# Designing an antibody Fv against a Paenibacillaceae helix-turn-helix protein

This site asked a binder to cover hydrophobic side chains while accommodating the charges beside them. On the target, a helix-turn-helix conjugative transposon-like domain-containing protein from Paenibacillaceae, I44, F47 and F63 lay alongside E39, D40, K46 and an acidic N-terminal stretch. All structures and outcomes here were computed, and none was measured.

Target sequence: MENKDDAEMITDRQLLELMQAVRQKDPEAMLQLIQLYKEDIVNISKFIHMPKEDAVSEIILEFLEYIQRSD

Starting Fv: VH: EVQLVQSGAEVKKPGESLKISCKGSGYTFRRRSIGWVRQMPGKGLEWMGVIFLIGNFIRYSPSFQGQVTISADKSISTAYLQWSSLKASDTAMYYCARTTWGKDGSSNFIYMDVWGKGTTVTVSS VL: QSVLTQPPSASGTPGQRVTISCSGSSSIDEDEGVYWYQQLPGTAPKLFIYRDNKRPSGVPDRFSGSKSGTSASLAISGLRSEDEADYYCAAFDDSLAAMVFGTGTKVTVL

Folding the sequences together gives this model.
């Protein structure tokens, strides 16, 4: 039985540092960020009328673009 | 303690704009979602939509698409519900609720676990 | 335009068992499950049942939920005066890609 409360172990500082590395196109940081949010991404996909894997891909792209646009 | 604090009651006239707020505290704001629920006087609950605070994903119930705007300012842990031109039929109580998820085996599920106290909006001539 | 239908009211005397039905269409997502919210007069709703039959911490065990297909039920055993409230079921509708609430049931303690 897993829930989002267990996923809140990362600190705000650690999250911001990860996001900064993603802005600098570090591929390992991108994978870590996607992994950290993987269940969130699945849950968002429920609200999108397209095949699940296509919805997940669109969400990942939009999420990464959002991070990089936060300059 | 997890809390959602909503802005105070509003009395407005038709055609005016309005933006009401919902500030989260006691948890990592950007790791959860905020949903909005309308309750017209003497009526039931209506789900309006949700904002996911990763990537700024916003989804509306079809009944509310184009009628309101959901937004957030993550730097101050605040979500918003906004009208560009209020109608008398917008008179209602508006709740924000933290929308979260759980997992049971391979199945994910989404629910509203913490609610604000509501913002009363009255729109009359 | 609710897709979850509840009886408008239910009543009982203290100590009785009261049940509230919640009927959904085939578009209701069965894997998401059914949720129940209590709304005491003049207050915000509070989650009482999640995932059909589970109770959050602090909710009395006299509240129980069940589900069969697209129909669900909330039962209140040992009815008490503080249980007088409105009760709403909720679920996810796959065709709307949206969460939906039931029509609501006012429980009166006689």
């Amino acid at each position: 039985m897993e829930n989002k409360d267990d996923a809140e172990m990362i600190t705000d500082r650690q999250l911001l540092e990860l996001m900064q590395a993603v802005r600098q196109k570090d591929p390992e940081a991108m994978l870590q960020l996607i992994q950290l949010y993987k269940e969130d991404i699945v849950n968002i996909s429920k609200f999108i009328h397209m095949p699940k894997e296509d919805a997940v891909s669109e969400i990942i792209l939009e999420f990464l673009e959002y991070i990089q646009r936060s300059d | 303690e997890v809390q959602l604090v909503q802005s105070g009651a509003e009395v407005k006239k038709p055609g005016e704009s309005l933006k009401i707020s919902c500030k989260g505290s006691g948890y990592t704001f950007r790791r959860r979602s905020i949903g909005w629920v309308r309750q017209m006087p003497g009526k039931g609950l209506e789900w309006m939509g949700v904002i996911f605070l990763i990537g700024n994903f916003i989804r509306y119930s079809p009944s509310f698409q184009g009628q309101v705007t959901i937004s957030a300012d993550k730097s101050i842990s605040t979500a918003y519900l906004q009208w560009s031109s209020l109608k008398a039929s917008d008179t209602a109580m508006y709740y924000c609720a933290r929308t979260t998820w759980g997992k049971d085996g391979s199945s994910n599920f989404i629910y509203m676990d913490v609610w604000g106290k509501g913002t009363t909006v009255t729109v009359s001539s | 335009q609710s897709v979850l239908t509840q009886p408008p009211s239910a009543s009982g005397t203290p100590g009785q068992r009261v049940t509230i039905s919640c009927s959904g269409s085939s578009s209701i997502d069965e894997d998401e499950g059914v949720y129940w919210y209590q709304q005491l007069p003049g207050t915000a709703p509070k989650l009482f049942i999640y995932r059909d039959n589970k109770r959050p911490s602090g909710v009395p065990d006299r509240f129980s939920g069940s589900k069969s297909g697209t129909s669900a039920s909330l039962a209140i055993s040992g009815l008490r005066s503080e249980d007088e409230a409105d009760y709403y079921c909720a679920a996810f509708d796959d065709s709307l890609a949206a969460m939906v609430f039931g029509t609501g049931t006012k429980v009166t303690v006689l």

Numbering runs sequentially along each chain. Binder residues are marked heavy or light, and all others belong to the target. Each design was compared with the baseline, the best design up to that point.

## 1. Heavy R59Q

Heavy R59Q was a predicted downgrade to binding. Arginine in this CDR-H2 position lay against target F47 and I48, whereas glutamine reached only F47. The shorter side chain probably covered less of this hydrophobic patch.

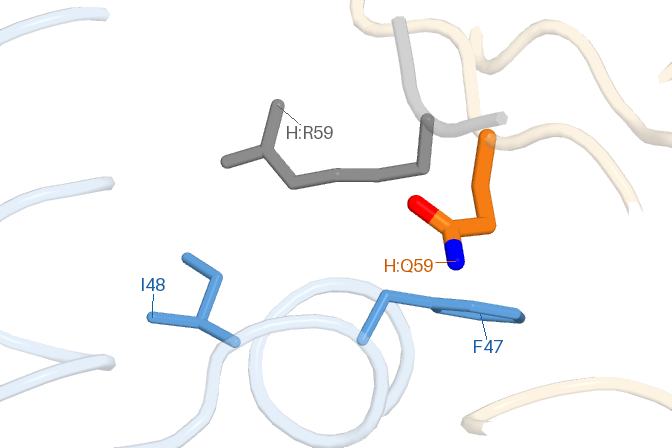
Heavy R59Q beside target F47 and I48, with the old side chain gray, the new one orange and target residues blue. Dashes in these pictures mark polar contacts in a single prediction; only those that persist from model to model count as bonds in the text.

## 2. Heavy R31V/F52N/F57Y

Given heavy R31V/F52N/F57Y, the Fv was expected to bind far worse. No reliable pose emerged, so the new contacts were unknown. Heavy R31 had formed a salt bridge with target D40, heavy F52 had covered I44 and F47, and heavy F57 had met I44, I59 and E62. Losing a charge pair while making hydrophobic contacts more polar was a plausible cause.

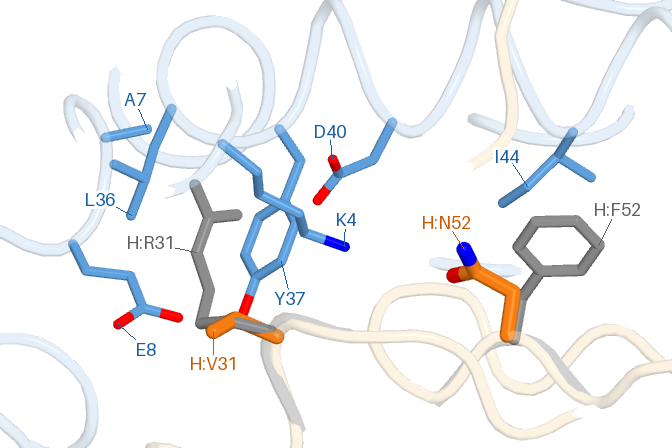
Heavy R31V/F52N laid onto the earlier pose, near target K4, Y37, D40 and I44.

## 3. Heavy G55S and light F92Y

Heavy G55S with light F92Y seemed to diminish predicted affinity. Heavy S55, like the glycine, only grazed the target. Light Y92 kept the CDR-L3 contacts with target K46 and F47 and added a hydrogen bond to the K46 backbone. Elsewhere, heavy V50 lost F47 and heavy F57 changed partners, but neither mutation could be blamed alone.

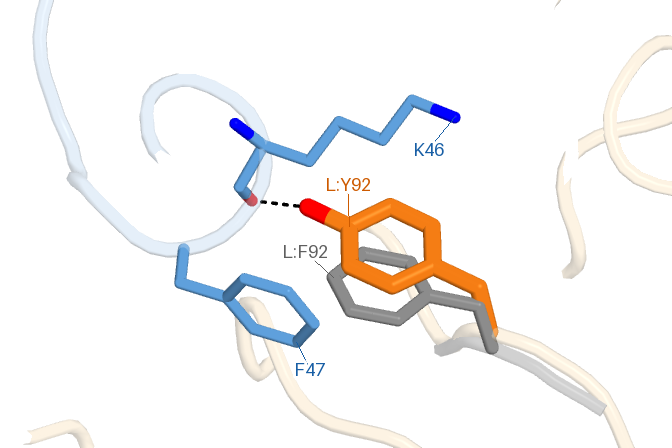
Light F92Y beside target K46 and F47.

## 4. Heavy N108Y/Y111F

With heavy N108Y/Y111F, the modelled complex became less stable. Heavy N108 in CDR-H3 had hydrogen-bonded to target E39 and K46; tyrosine rested against E39 and V42 without those bonds. Heavy position 111 made no lasting target contact either way. The lost bonds may have mattered in this setting, and the baseline was retained.

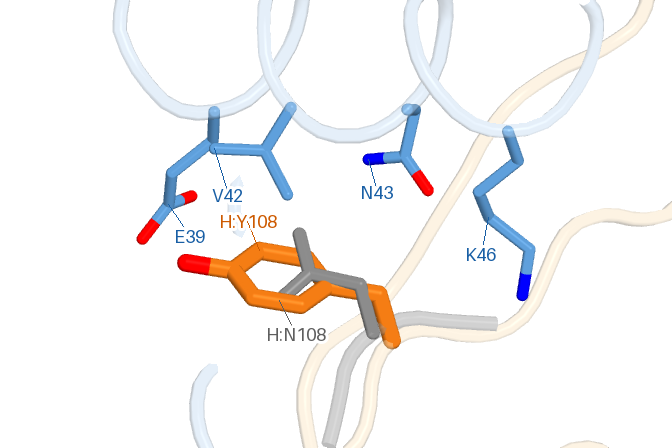
Heavy N108Y among target E39, V42, N43 and K46.

## 5. Heavy I54L

The design carrying heavy I54L outperformed the baseline in predicted binding. Leucine kept the CDR-H2 contacts with target Y37 and F63 but released D40 and I44. Meanwhile, heavy T28 engaged I10 and D12, and heavy R30 formed a salt bridge with D12. Moving the side-chain branch may have let neighboring CDR-H1 settle against the target. This became the baseline.

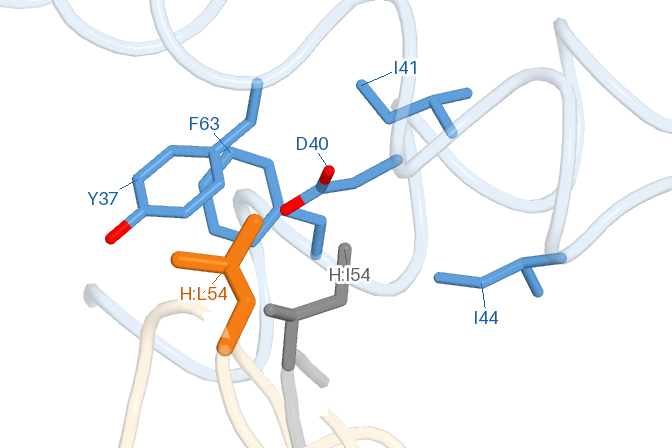
Heavy I54L among target Y37, D40, I44 and F63.

## 6. Heavy R32Y/I110M

Heavy R32Y/I110M counted as a predicted upgrade. In the baseline, heavy R32 paired with target D6 and touched M9. Tyrosine instead lay along K4 and hydrogen-bonded to D5, which plausibly suited a spot bearing both charges. Heavy M110 kept the isoleucine's contacts with N43 and F47. The mutations were not separated, and both were carried forward.

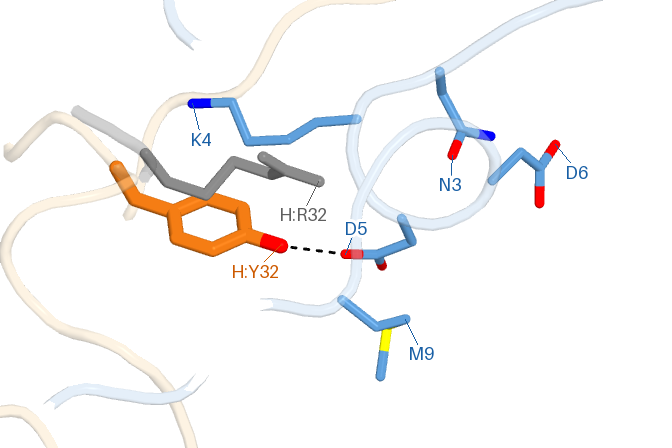
Heavy R32Y near target K4, D5, D6 and M9.

## 7. Heavy K103Y

Once given heavy K103Y, the Fv was predicted to bind worse. The CDR-H3 lysine had formed a salt bridge with target E39 and a backbone hydrogen bond with E2. Tyrosine merely leaned on E39, and nearby heavy W101 lost contact with E2, N3 and E39. This acidic patch appeared to prefer a positive partner.

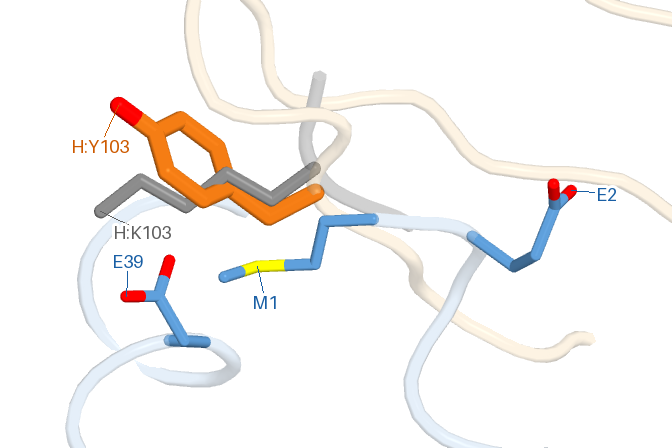
Heavy K103Y near target M1, E2 and E39.

## 8. Heavy W101P/N108D

Heavy W101P/N108D appeared to cut modelled affinity sharply. The tryptophan had spanned target E2, N3, K4, E39 and D40, whereas proline kept only a backbone hydrogen bond to K4. Heavy D108 lost the asparagine's bond to E39. Removing a broad ring and adding negative charge near acidic residues could both have contributed.

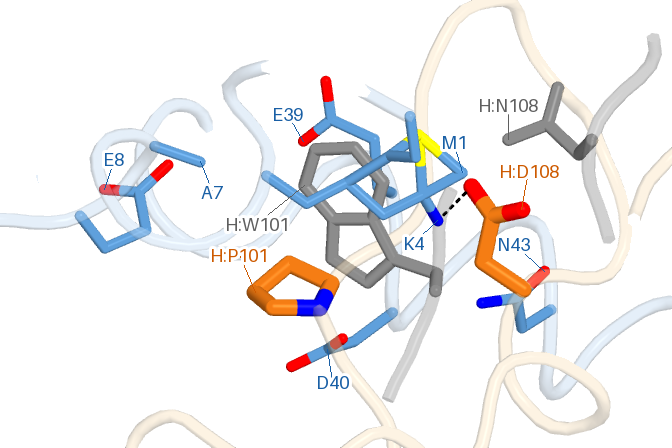
Heavy W101P/N108D near target K4, E39, D40 and N43.

## 9. Heavy R30L/G55S/N108Y

On acquiring heavy R30L/G55S/N108Y, the Fv formed a complex predicted to be more stable. Heavy L30 kept hydrophobic contact with target L15 and L16, and its backbone bonded to D12 instead of Y37. Heavy S55 hydrogen-bonded to Y37 and met F63, which glycine had only brushed. Heavy Y108 traded a bond to E39 for contact across E39, V42 and N43, plus a backbone bond to K46.

Heavy G55S and N108Y had each appeared in a losing combination, so their value probably depended on their surroundings. All three mutations entered the baseline, with no individual credit assignable.

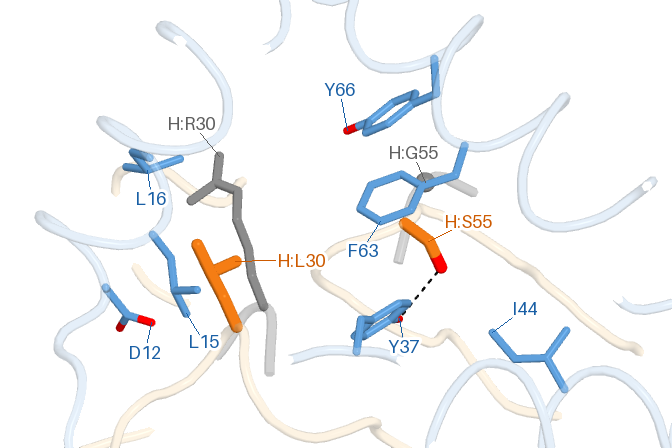
Heavy R30L/G55S near target D12, L15, L16, Y37 and F63.

## 10. Heavy W101E and light E32D/A97I

The design bearing heavy W101E and light E32D/A97I fell below the baseline in predicted binding. Heavy E101 gained a salt bridge with target K4, but lost the backbone pairing there and sat close to E39 and D40. Light D32 still paired with K46, and light I97 still touched F47 and H49. Charge repulsion and the missing tryptophan ring were the likeliest costs.

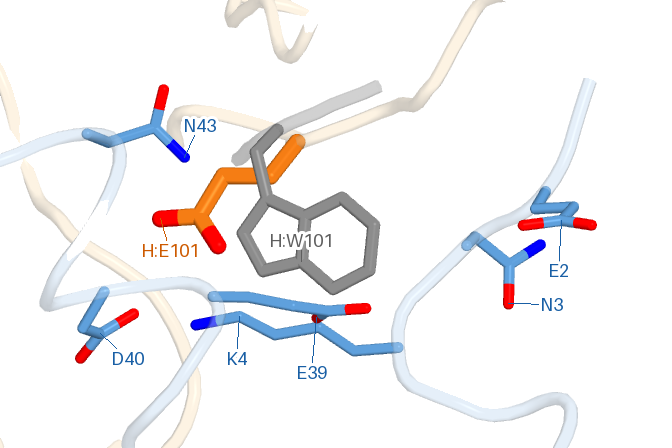
Heavy W101E near target K4, E39, D40 and N43.

## 11. Heavy F52W

Heavy F52W amounted to a neutral mutation for predicted binding. Tryptophan covered target I44 and F47 as phenylalanine had, suggesting that this patch accepted either ring without rewarding extra bulk. The baseline kept phenylalanine.

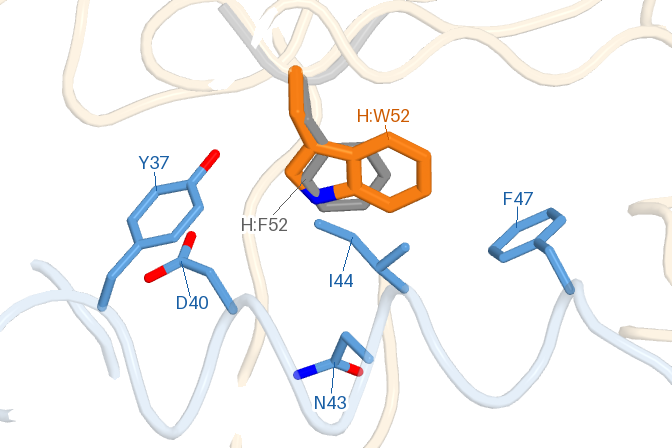
Heavy F52W beside target I44 and F47.

## 12. Heavy L54V/S55I/K103E

Given heavy L54V/S55I/K103E, the Fv was expected to bind much worse. Heavy V54 no longer reached target L15 or M19, and heavy I55 lost the hydrogen bonding to Y37. Heavy E103 made no sustained contact, consistent with repulsion from E39. The pose also shifted, and heavy L30 left D12 and L16, so the cause could not be localized.

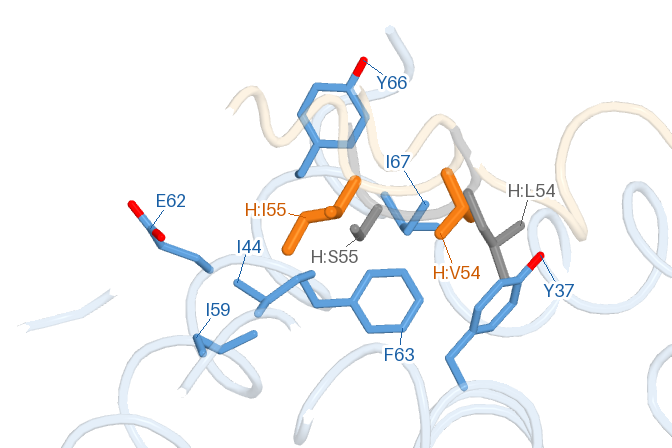
Heavy L54V/S55I near target Y37, I44 and F63.

## 13. Heavy L54F/S55P/Y111F

Heavy L54F/S55P/Y111F seemed to reduce predicted affinity greatly. Heavy F54 lost target L15 but extended to L33, Y66 and I67. Heavy P55 met E62 and F63 without bonding to Y37, and heavy F111 stayed clear of the target. With heavy L30 again off D12 and L16, the wider aromatic contact apparently did not compensate.

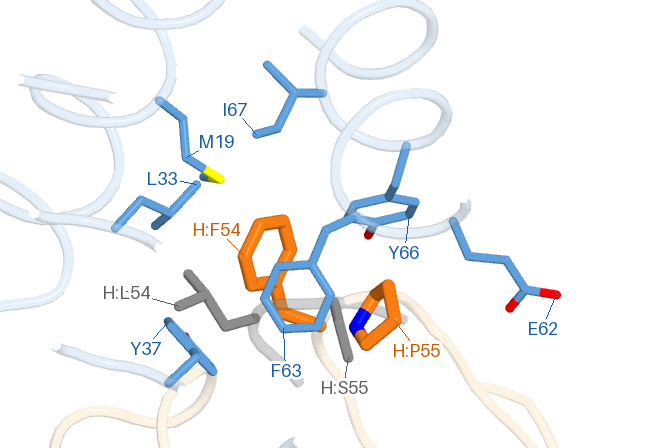
Heavy L54F/S55P among target M19, L33, Y37, F63 and Y66.

## 14. Heavy Y27F/S55R/R59I

With heavy Y27F/S55R/R59I, the computed complex was far less stable. Heavy position 27 remained peripheral, and heavy I59 kept contact with target F47. Heavy R55 lay against F63 and Y66, abandoning Y37, while heavy L30 lost D12 and L16. Arginine was perhaps too large for the serine's place, though it was not tested alone.

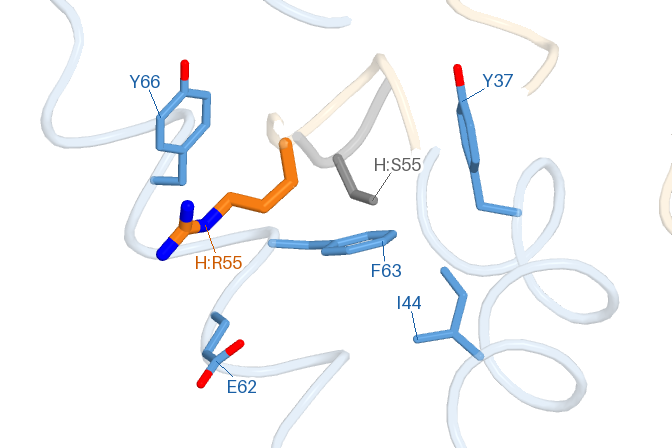
Heavy S55R near target Y37, F63 and Y66.

## 15. Light D94S

The design carrying light D94S roughly matched the baseline in predicted binding. Both side chains only skimmed target H49, so the charge at this CDR-L3 position seemed unimportant. The mutation was not kept.

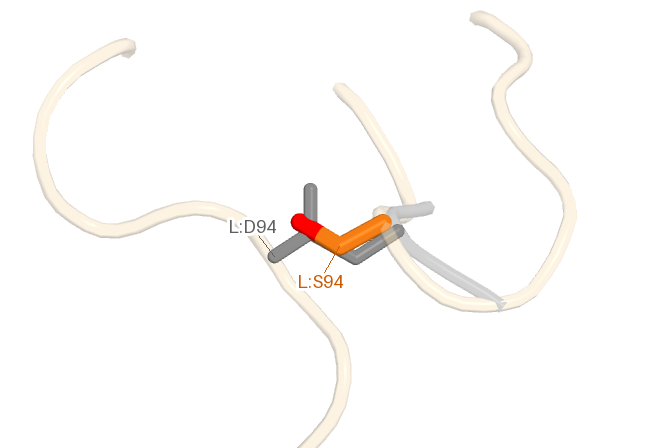
Light D94S, with no target residue close enough to be drawn.

## 16. Light D94Y

Light D94Y was effectively neutral for predicted binding. It added a backbone hydrogen bond to target H49, but such a bond at the rim may have offered little over one to water. The baseline stood.

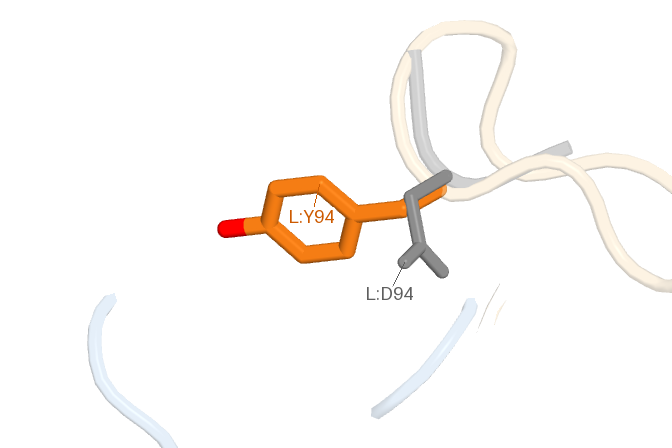
Light D94Y, with no target residue near enough to be shown.

## 17. Heavy F57P

Once given heavy F57P, the Fv was predicted to bind far worse. Phenylalanine had covered target I44, F47 and I48, while proline held none of them. Heavy S55 also lost Y37. This single mutation probably both uncovered the hydrophobic patch and distorted CDR-H2.

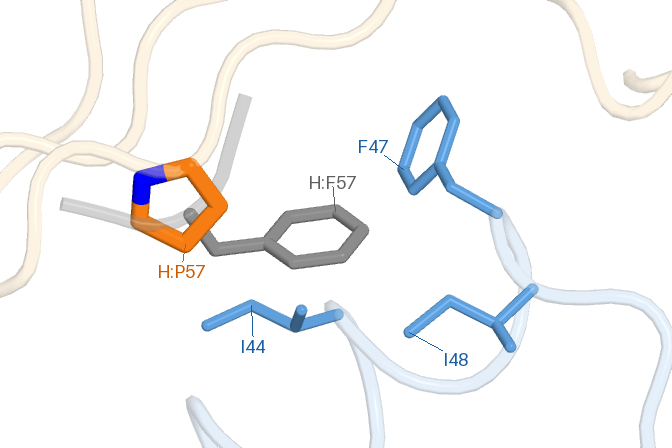
Heavy F57P beside target I44, F47 and I48.

## 18. Heavy V50P/F57W and light F92H

Heavy V50P/F57W with light F92H appeared to lower modelled affinity steeply. Heavy P50 still touched target F47. Heavy W57 kept the phenylalanine's contacts, added I59 and hydrogen-bonded to E62. Light H92 retained K46 and F47 and bonded to the K46 backbone. These local contacts did not explain the drop, although heavy L54 lost L15 and heavy S55 lost its backbone bond to Y37.

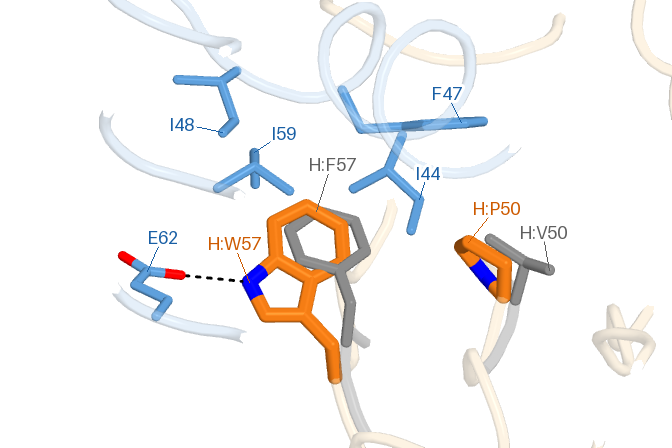
Heavy V50P/F57W near target I44, F47, I48, I59 and E62.

## The resulting Fv

Design 9 was the best overall, carrying heavy R30L/R32Y/I54L/G55S/N108Y/I110M. It was predicted to bind far better than the starting Fv, with a confidently modelled interface.

Final sequence: VH: EVQLVQSGAEVKKPGESLKISCKGSGYTFLRYSIGWVRQMPGKGLEWMGVIFLLSNFIRYSPSFQGQVTISADKSISTAYLQWSSLKASDTAMYYCARTTWGKDGSSYFMYMDVWGKGTTVTVSS VL: QSVLTQPPSASGTPGQRVTISCSGSSSIDEDEGVYWYQQLPGTAPKLFIYRDNKRPSGVPDRFSGSKSGTSASLAISGLRSEDEADYYCAAFDDSLAAMVFGTGTKVTVL

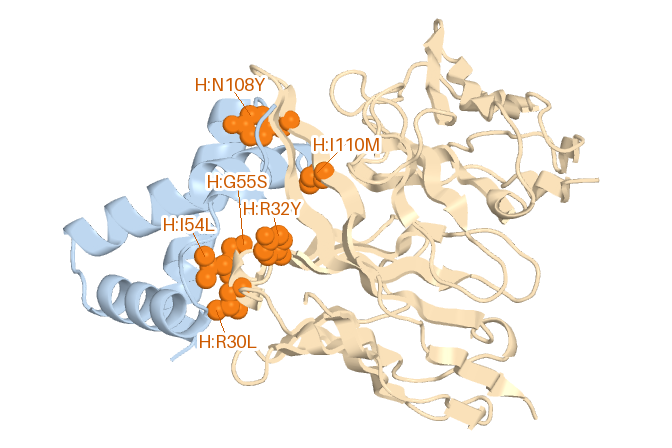
The final complex, with the target pale blue, the binder pale orange and side chains that differ from the start as orange spheres.

## What this target wants from a binder

The predictions favored hydrophobic cover over target I44, F47 and I48, with phenylalanine at heavy 57 and phenylalanine or tryptophan at heavy 52. Heavy W47, V50, R59 and M110 and light F92 and A97 completed the surround of F47.

They also favored leucine at heavy 54 against target L15, M19, Y37 and F63. In the best combination, it was joined by a small hydrogen-bonding serine at heavy 55 and a leucine at heavy 30 against D12, L15 and L16. Several of the largest predicted losses disrupted this arrangement.

On the polar side, the models favored broad heavy W101 across target K4 and E39, and positive heavy K103 opposite E39. Tyrosines at heavy 32 and 108 helped form winning combinations, and acidic light 32 paired with K46. Light 94 tolerated both substitutions tried.

The predictions argued against acidic residues at heavy 101, 103 and 108, bulk at heavy 55, and prolines at the interface, though most of that evidence came from combined mutations. Added local contacts were a poor guide when neighboring loops lost their hold.